Fitting a nanobody to a helical face of a DUF429 protein

How does a binder grip a surface that is both greasy and charged? The site on this DUF429 domain-containing protein from Thermoprotei is helical, with hydrocarbon side chains lying among lysines, an arginine and an aspartate. A partner has to cover the nonpolar parts without stranding polar groups away from water.

The target sequence, which may be one domain of the protein: MEKAYVGIDLAANPKRCTGYAVITCGSRCILSLAKCLYSDDDIIAAVYDLKRCGRLVIALDAPFKISNGMRDVDRKMVSMGLKVLPPGFKHMRSLTLRAVKLVRMLNSLDIVDIYETHPRSALLNSGCNNIDELLMKFSISLGSYSLDNLTKDVRDAIIASIVSYCIDLKCCLKVEGSEGAIWLLDRVCKA

The starting nanobody: EVQLQESGGGLVQAGGSLRLSCAASGSIGDILLMGWYRQAPGKQREVVAVIFSGSLTIYVDSVKGRFTISRDNAKNTVYLQMNSLKPEDTAVYYCNVLYDDLDLREEWGKGTLVTVSS

Computed backbone of the complex, before any changes:
Amino acid sequence: MEKAYVGIDLAANPKRCTGYAVITCGSRCILSLAKCLYSDDDIIAAVYDLKRCGRLVIALDAPFKISNGMRDVDRKMVSMGLKVLPPGFKHMRSLTLRAVKLVRMLNSLDIVDIYETHPRSALLNSGCNNIDELLMKFSISLGSYSLDNLTKDVRDAIIASIVSYCIDLKCCLKVEGSEGAIWLLDRVCKA
Amino acid sequence: EVQLQESGGGLVQAGGSLRLSCAASGSIGDILLMGWYRQAPGKQREVVAVIFSGSLTIYVDSVKGRFTISRDNAKNTVYLQMNSLKPEDTAVYYCNVLYDDLDLREEWGKGTLVTVSS
Repeated sequence: MEKAYVGIDLAANPKRCTGYAVITCGSRCILSLAKCLYSDDDIIAAVYDLKRCGRLVIALDAPFKISNGMRDVDRKMVSMGLKVLPPGFKHMRSLTLRAVKLVRMLNSLDIVDIYETHPRSALLNSGCNNIDELLMKFSISLGSYSLDNLTKDVRDAIIASIVSYCIDLKCCLKVEGSEGAIWLLDRVCKA
Repeated sequence: EVQLQESGGGLVQAGGSLRLSCAASGSIGDILLMGWYRQAPGKQREVVAVIFSGSLTIYVDSVKGRFTISRDNAKNTVYLQMNSLKPEDTAVYYCNVLYDDLDLREEWGKGTLVTVSS
């Protein structure tokens, strides 16, 4: 059975691109899908299309528990030199509200395990300079995709899908606080 | 307090049809999803069909083409039309509603037994 690893770079506004990326692994791993999605229904349908791959790991670029102010996991990210947005920003509140609802709807499919990630921080912590290096270190083929032809949102979703892959293979860095965790990548490249 | 009321279960011969319904008795705000789940003896509960607020419908493969989920927002009711029933469809069927409110409340029905005899 082929395994699938999903990365989602969620936009707060469904009229803007949500990056969606899928890595599939049989004997080898390949980036099998990388595109923009918009509505929650489109995201749910895309995830459900992967149901024959069994239980799915999804790394989501959004917090999906409502919190007042900066979480202690956010403070840990800052202490590691990783950028986080200040709590209470309009964009972050809208993003979190969408994410909470989307996660509840995805969980209704009963085939997903969803984790919070921050793709830019994952790449920075990995020590790799770009996504090409990261894919090479994890032996993931681009297939027919060219990274230069993809938007930032889709490229961030690709990084999130690599975090998904590493969560299942236990090669992630977990930044754990009392309120939850953010999943990044272990250092795999020389700084 | 919202209480889900399921109806339409029963005993039916293979090849037959049943229509399940699930009506909420309380006030209903916006809904993110309504769904039907089932649990056969000795098995875990599984999704049967879900209808989302944007009208997307999802069916488990074993019922696709045979079952139809629909909703009547005026009556606060979700339906499951079950055609071409098979003995493996025998289970307790549960209604589920996820509300689009500040608490994101989720409610489950008590279940209705569907028995399909060969």

All structures here are computed, and whether a change helps or hurts binding is a prediction that no measurement has confirmed. Numbering runs sequentially along each chain and follows no antibody scheme.

At the start, the binder's CDR1 loop rests on target K101 and M105, CDR2 spans target D41, I44, A45, Y48, M105 and L109, and CDR3 meets target V100, K101 and R104. Each round makes substitutions in the incumbent, the best design so far, and is judged against it.

What happens when I58L in CDR2 is combined with E106W in CDR3?

Prediction: The pair is strongly disfavored by the calculation, and the starting design stays. Leucine 58 lies against target Y48 and L109, as isoleucine does. Tryptophan 106 gives up the glutamate's salt bridge to target R104 and leans on target S108, while binder F52 loses touch with target L109. Altered packing or the lost charge pair could be responsible; the two substitutions cannot be separated.

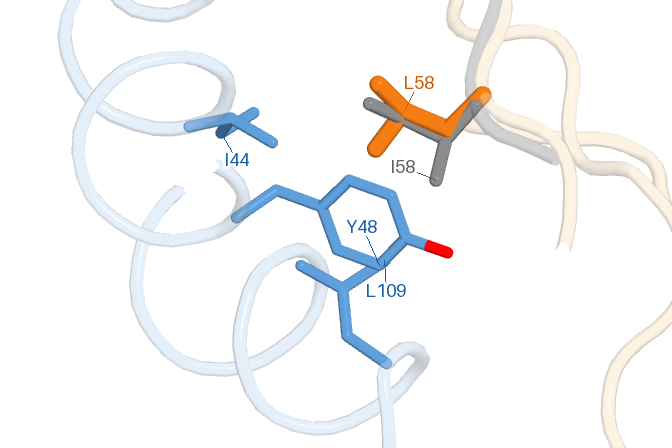
I58L beside target I44, Y48 and L109, with the old side chain gray, the new one orange and target residues blue. Only one of the repeated predictions is pictured each time, with dashes for its possible hydrogen bonds; the text follows the consensus of the predictions, so the two can differ.

What does S55G, which removes a CDR2 side chain, do?

Prediction: The calculation favors it, and G55 enters the incumbent. Serine only grazes target D41, whereas glycine hydrogen-bonds to it through the backbone. Glycine tolerates backbone angles that other residues resist, which may let the loop turn toward the aspartate.

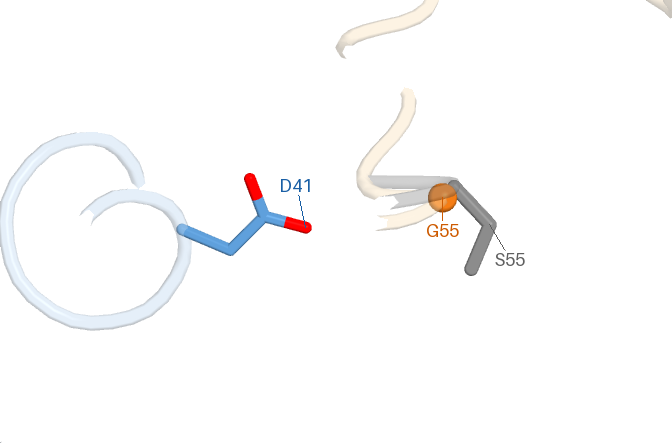
S55G with target D41.

How does G55H fare at the same position?

Prediction: It is disfavored, so glycine remains. The backbone hydrogen bond to target D41 disappears, and histidine makes only marginal contact. Since serine also lacks that bond, having a side chain here seems to hinder the backbone's approach.

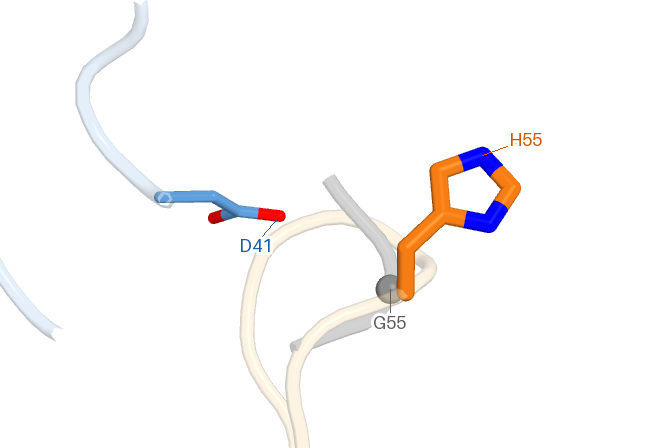
G55H with target D41.

What follows from placing a charge in CDR1 with L32D?

Prediction: The calculation strongly disfavors this substitution. Leucine rests on target K101 and M105; with aspartate, the complex cannot be placed reliably. An acid beside a lysine may look attractive, but much of a lysine side chain is hydrocarbon, and that stalk and the methionine probably need a nonpolar cover.

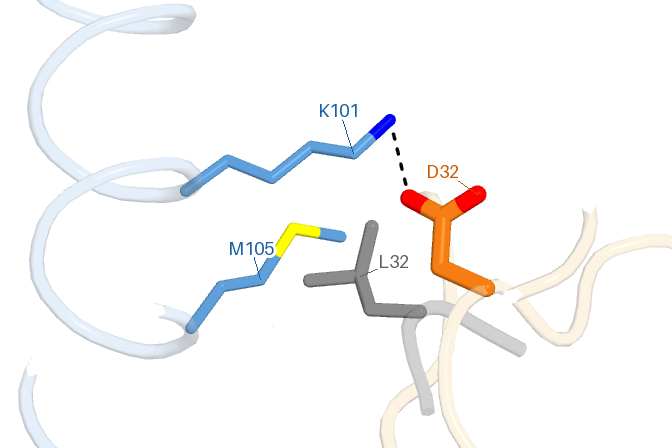
L32D with target K101 and M105.

What about L33I, an exchange of isomers next door in CDR1?

Prediction: It is heavily disfavored and is dropped. Leucine sits against target M105, while the isoleucine variant has no dependable binding geometry. Isoleucine is similarly greasy but branches closer to the backbone, so shape is the likely issue, either at the methionine or within the loop.

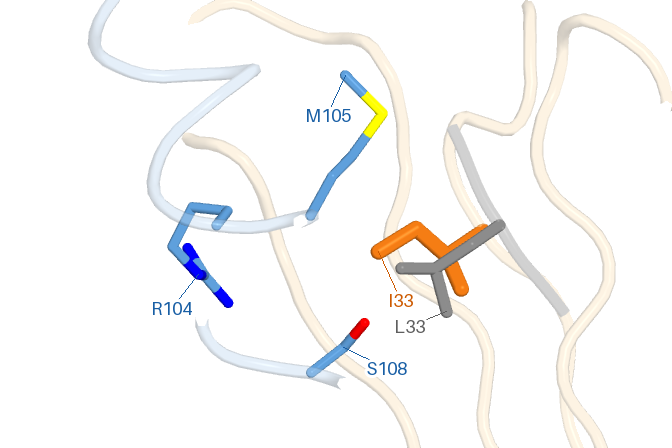
L33I with target R104, M105 and S108.

How does CDR2 respond to G54H?

Prediction: The calculation comes down strongly against it. Glycine 54 hardly reaches target D41, yet with histidine there is no convincing model of the complex. The contacts do not explain so large a loss. The loop may need glycine's flexibility or its small size.

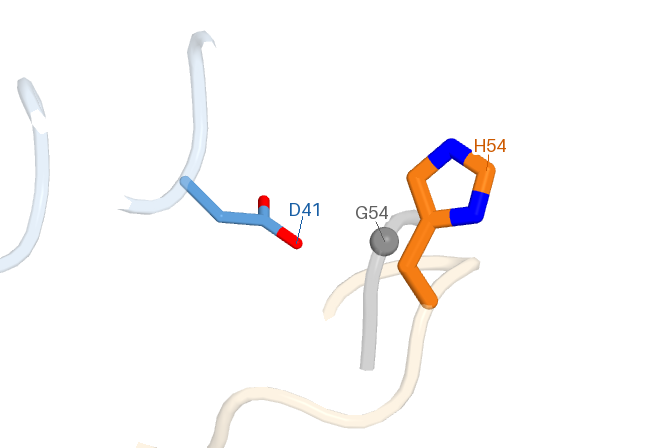
G54H with target D41.

And if F52H and G54N are made together in CDR2?

Prediction: This combination is strongly disfavored, leaving the incumbent unchanged. Phenylalanine 52 covers target I44, M105 and L109, and glycine 54 skims target D41; the variant's placement is too uncertain to assign new contacts. Histidine is a smaller, more polar ring for that greasy patch, and asparagine again displaces the glycine. Either could account for the result.

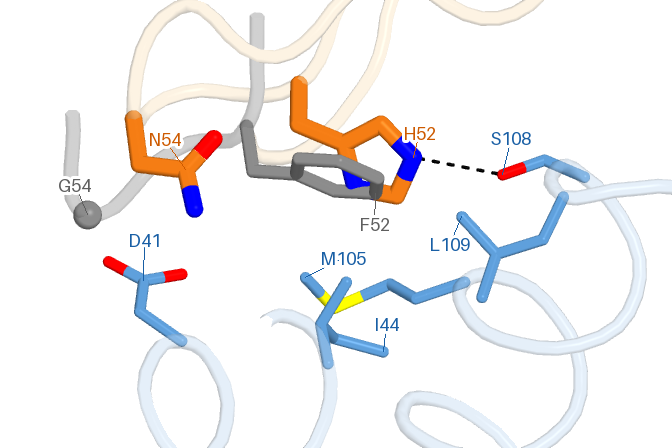
F52H and G54N with target D41, I44, M105, S108 and L109.

What is the effect of L104P in CDR3?

Prediction: The calculation disfavors it, and leucine is kept. Binder L104 lies across target V100, K101 and R104, and its backbone hydrogen-bonds to that arginine. Proline retains the bond and the packing on the valine and lysine, but no longer packs against the arginine. Binder K64 also comes near target K51, a like charge. Reduced coverage and repulsion may both contribute.

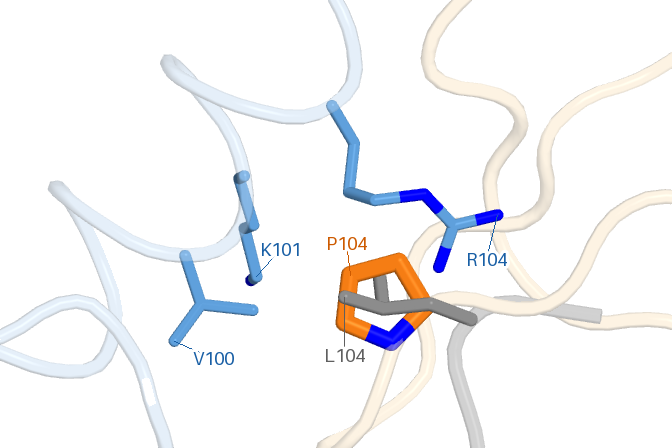
L104P with target V100, K101 and R104.

Where does pairing F52W in CDR2 with E106T in CDR3 lead?

Prediction: The pair is sharply disfavored and is set aside. In the incumbent, F52 covers the target's greasy patch and E106 forms a salt bridge with target R104. The variant yields no trustworthy arrangement. Tryptophan may be too bulky, but this round cannot distinguish that from an effect of the threonine.

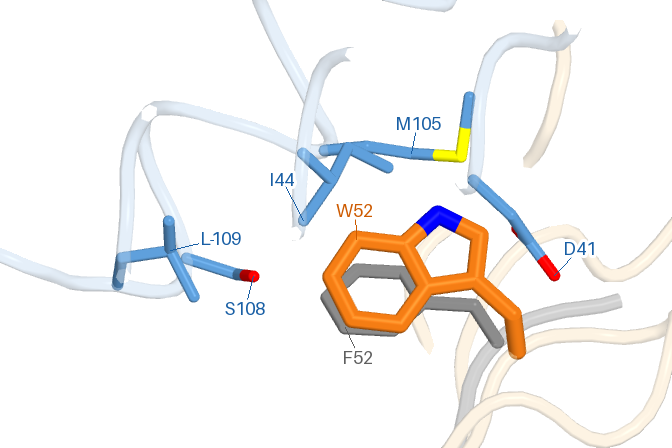
F52W with target D41, I44, M105, S108 and L109, the variant laid onto the earlier design's pose.

What comes of Y59I, at the end of CDR2?

Prediction: It is favored by the calculation, and I59 joins G55 in the incumbent. Tyrosine's backbone hydrogen bond to target Y48 is lost, with isoleucine scarcely touching that residue, while binder D61 gains packing against target K51. A small shift might seat that charge pair better, though the contacts do not clearly explain the gain.

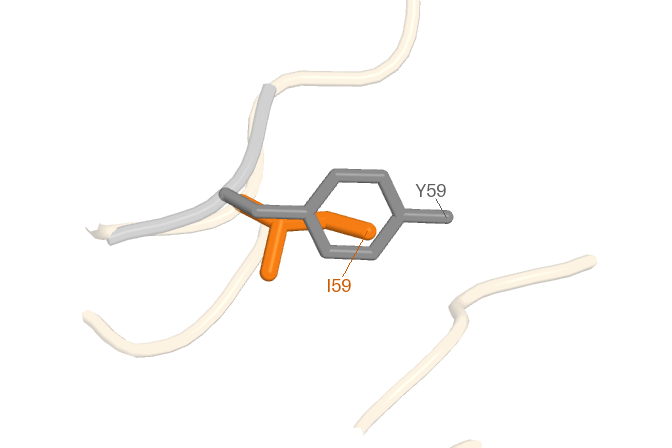
Y59I, with no target residue close enough to be drawn.

How does the design fare with F52Y in CDR2 and E106S in CDR3?

Prediction: The calculation favors the pair, and both are carried forward. Tyrosine 52 keeps the ring's contact with target I44 and M105, gives up target L109, and adds hydrogen bonds to target S108 and the backbone of target M105. Serine 106 loses the salt bridge and merely brushes target R104. A hydroxyl finding partners at the edge of a greasy patch is a plausible benefit, but neither substitution is tested alone. The salt bridge, at least, appears dispensable in this setting.

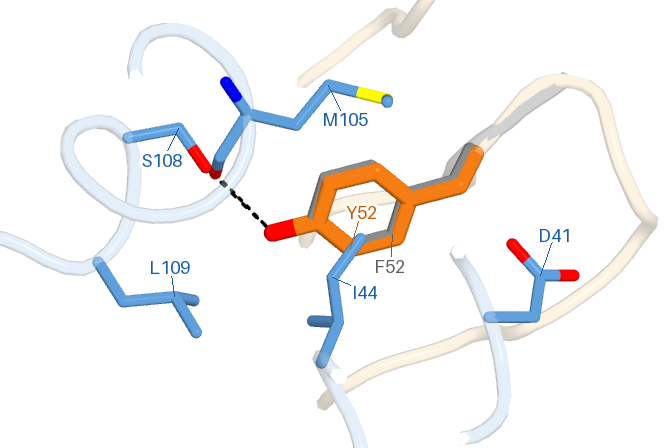
F52Y with target D41, I44, M105, S108 and L109.

What happens when L104D puts a CDR3 acid beside the target's arginine?

Prediction: It is strongly disfavored, and leucine stays. Aspartate forms a salt bridge with target R104 and packs against it, but loses leucine's backbone bond to it and the contacts with target V100 and K101. The loop appears to rearrange: the backbones of binder Y99 and D101 bond to target R104, and binder L102 meets target L97. These additions apparently fail to repay the lost nonpolar coverage.

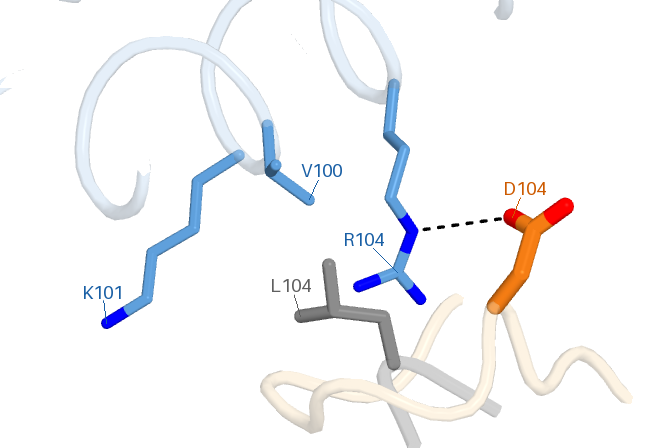
L104D with target V100, K101 and R104.

What does L56M do in CDR2?

Prediction: The calculation disfavors it by a wide margin. Leucine lies against target D41, I44 and A45, with a backbone hydrogen bond to the aspartate. Methionine still touches target D41 and I44 but loses A45, and the backbone bonds from both binder positions 55 and 56 vanish. Leucine, which is retained, probably holds this turn in place better than a flexible, unbranched chain can.

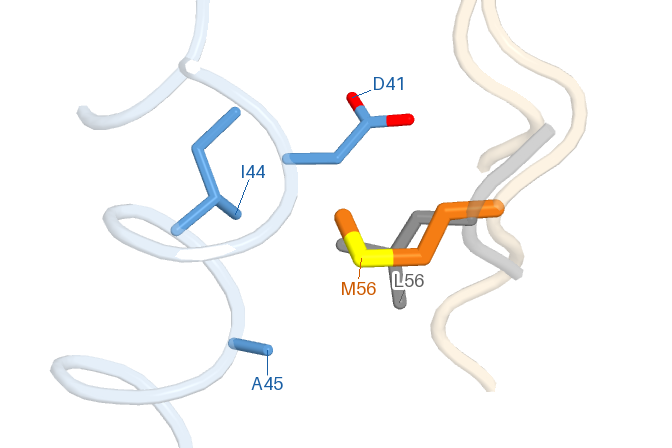
L56M with target D41, I44 and A45.

How is Y52W in CDR2 judged on its own?

Prediction: It is strongly disfavored, so tyrosine remains. Tyrosine combines packing on target I44 and M105 with hydrogen bonds to target M105 and S108, whereas tryptophan leaves the binding mode unresolved. This echoes the round pairing F52W with E106T and suggests that the space suits a single six-membered ring.

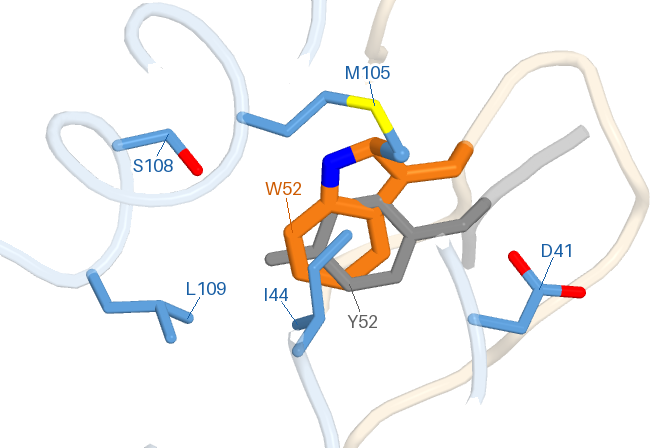
Y52W with target D41, I44, M105, S108 and L109.

What about the longer acid in CDR3, L104E?

Prediction: The calculation disfavors it, though less severely than aspartate. Glutamate keeps leucine's packing and backbone bond at target R104, and the backbones of binder Y99 and R105 gain bonds to that arginine. Contact with target V100 and K101 is lost. Proline and both acids each cover only part of what leucine covers, which may be why leucine stays ahead.

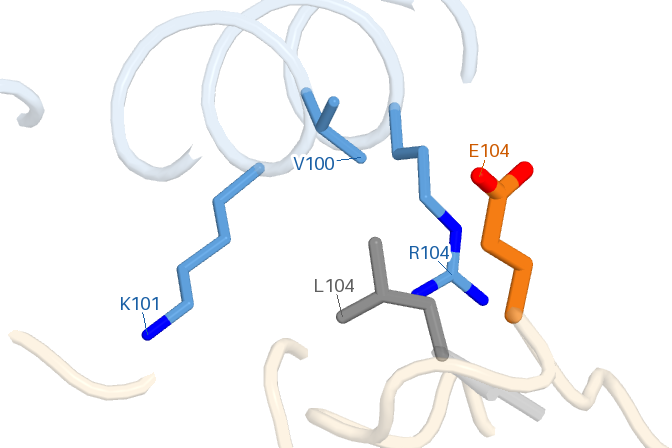
L104E with target V100, K101 and R104.

What results from V50A in CDR2 together with L104P in CDR3?

Prediction: The pair is strongly disfavored, and neither is adopted. Valine 50 lightly touches target S108 and L109; alanine makes no lasting contact. Proline again keeps the backbone bond and its hold on target V100 and K101 but loses packing on target R104, while binder L98 gains contact with target M105. Proline alone costs less, hinting that valine supports the interface, although that comparison involves an earlier incumbent.

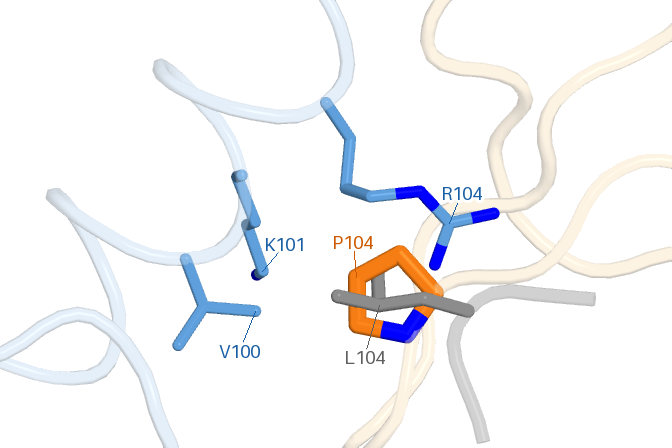
L104P with target V100, K101 and R104.

The best design overall carries F52Y, S55G, Y59I and E106S. The calculation strongly favors it over the start and models its interface with confidence.

Its sequence: EVQLQESGGGLVQAGGSLRLSCAASGSIGDILLMGWYRQAPGKQREVVAVIYSGGLTIIVDSVKGRFTISRDNAKNTVYLQMNSLKPEDTAVYYCNVLYDDLDLRSEWGKGTLVTVSS

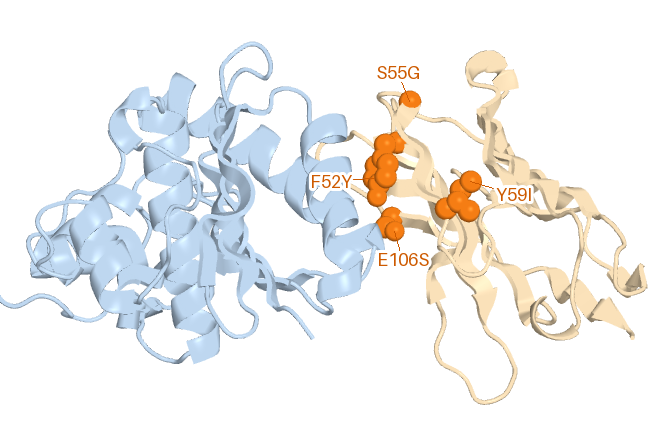
The whole final complex, with the target pale blue, the binder pale orange and side chains that differ from the start as orange spheres.

What, then, does this target want? The predictions favor nonpolar cover with a close fit: binder L32 and L33 around target M105, L56 on target I44 and A45, and L104 across target V100 and the stalks of K101 and R104. At binder position 52 they favor a six-membered aromatic ring, with tyrosine, accompanied by S106, reaching polar partners as well. They favor glycine at binder 54 and 55, with the backbone of 55 and 56 bonding to target D41, and isoleucine over tyrosine at 59.

Other modelled supports, none varied alone, are binder I58 on target Y48 and L109, binder L98 on target R104, binder Y37 bonding to the backbone of target S108, and salt bridges from binder D61 and D100 to target K51 and K101, respectively.

The predictions argue against trading the binder's leucines for acids just because a positive charge is nearby, against tryptophan at 52 or histidine in place of the CDR2 glycines, and against assuming that one greasy side chain can stand in for another.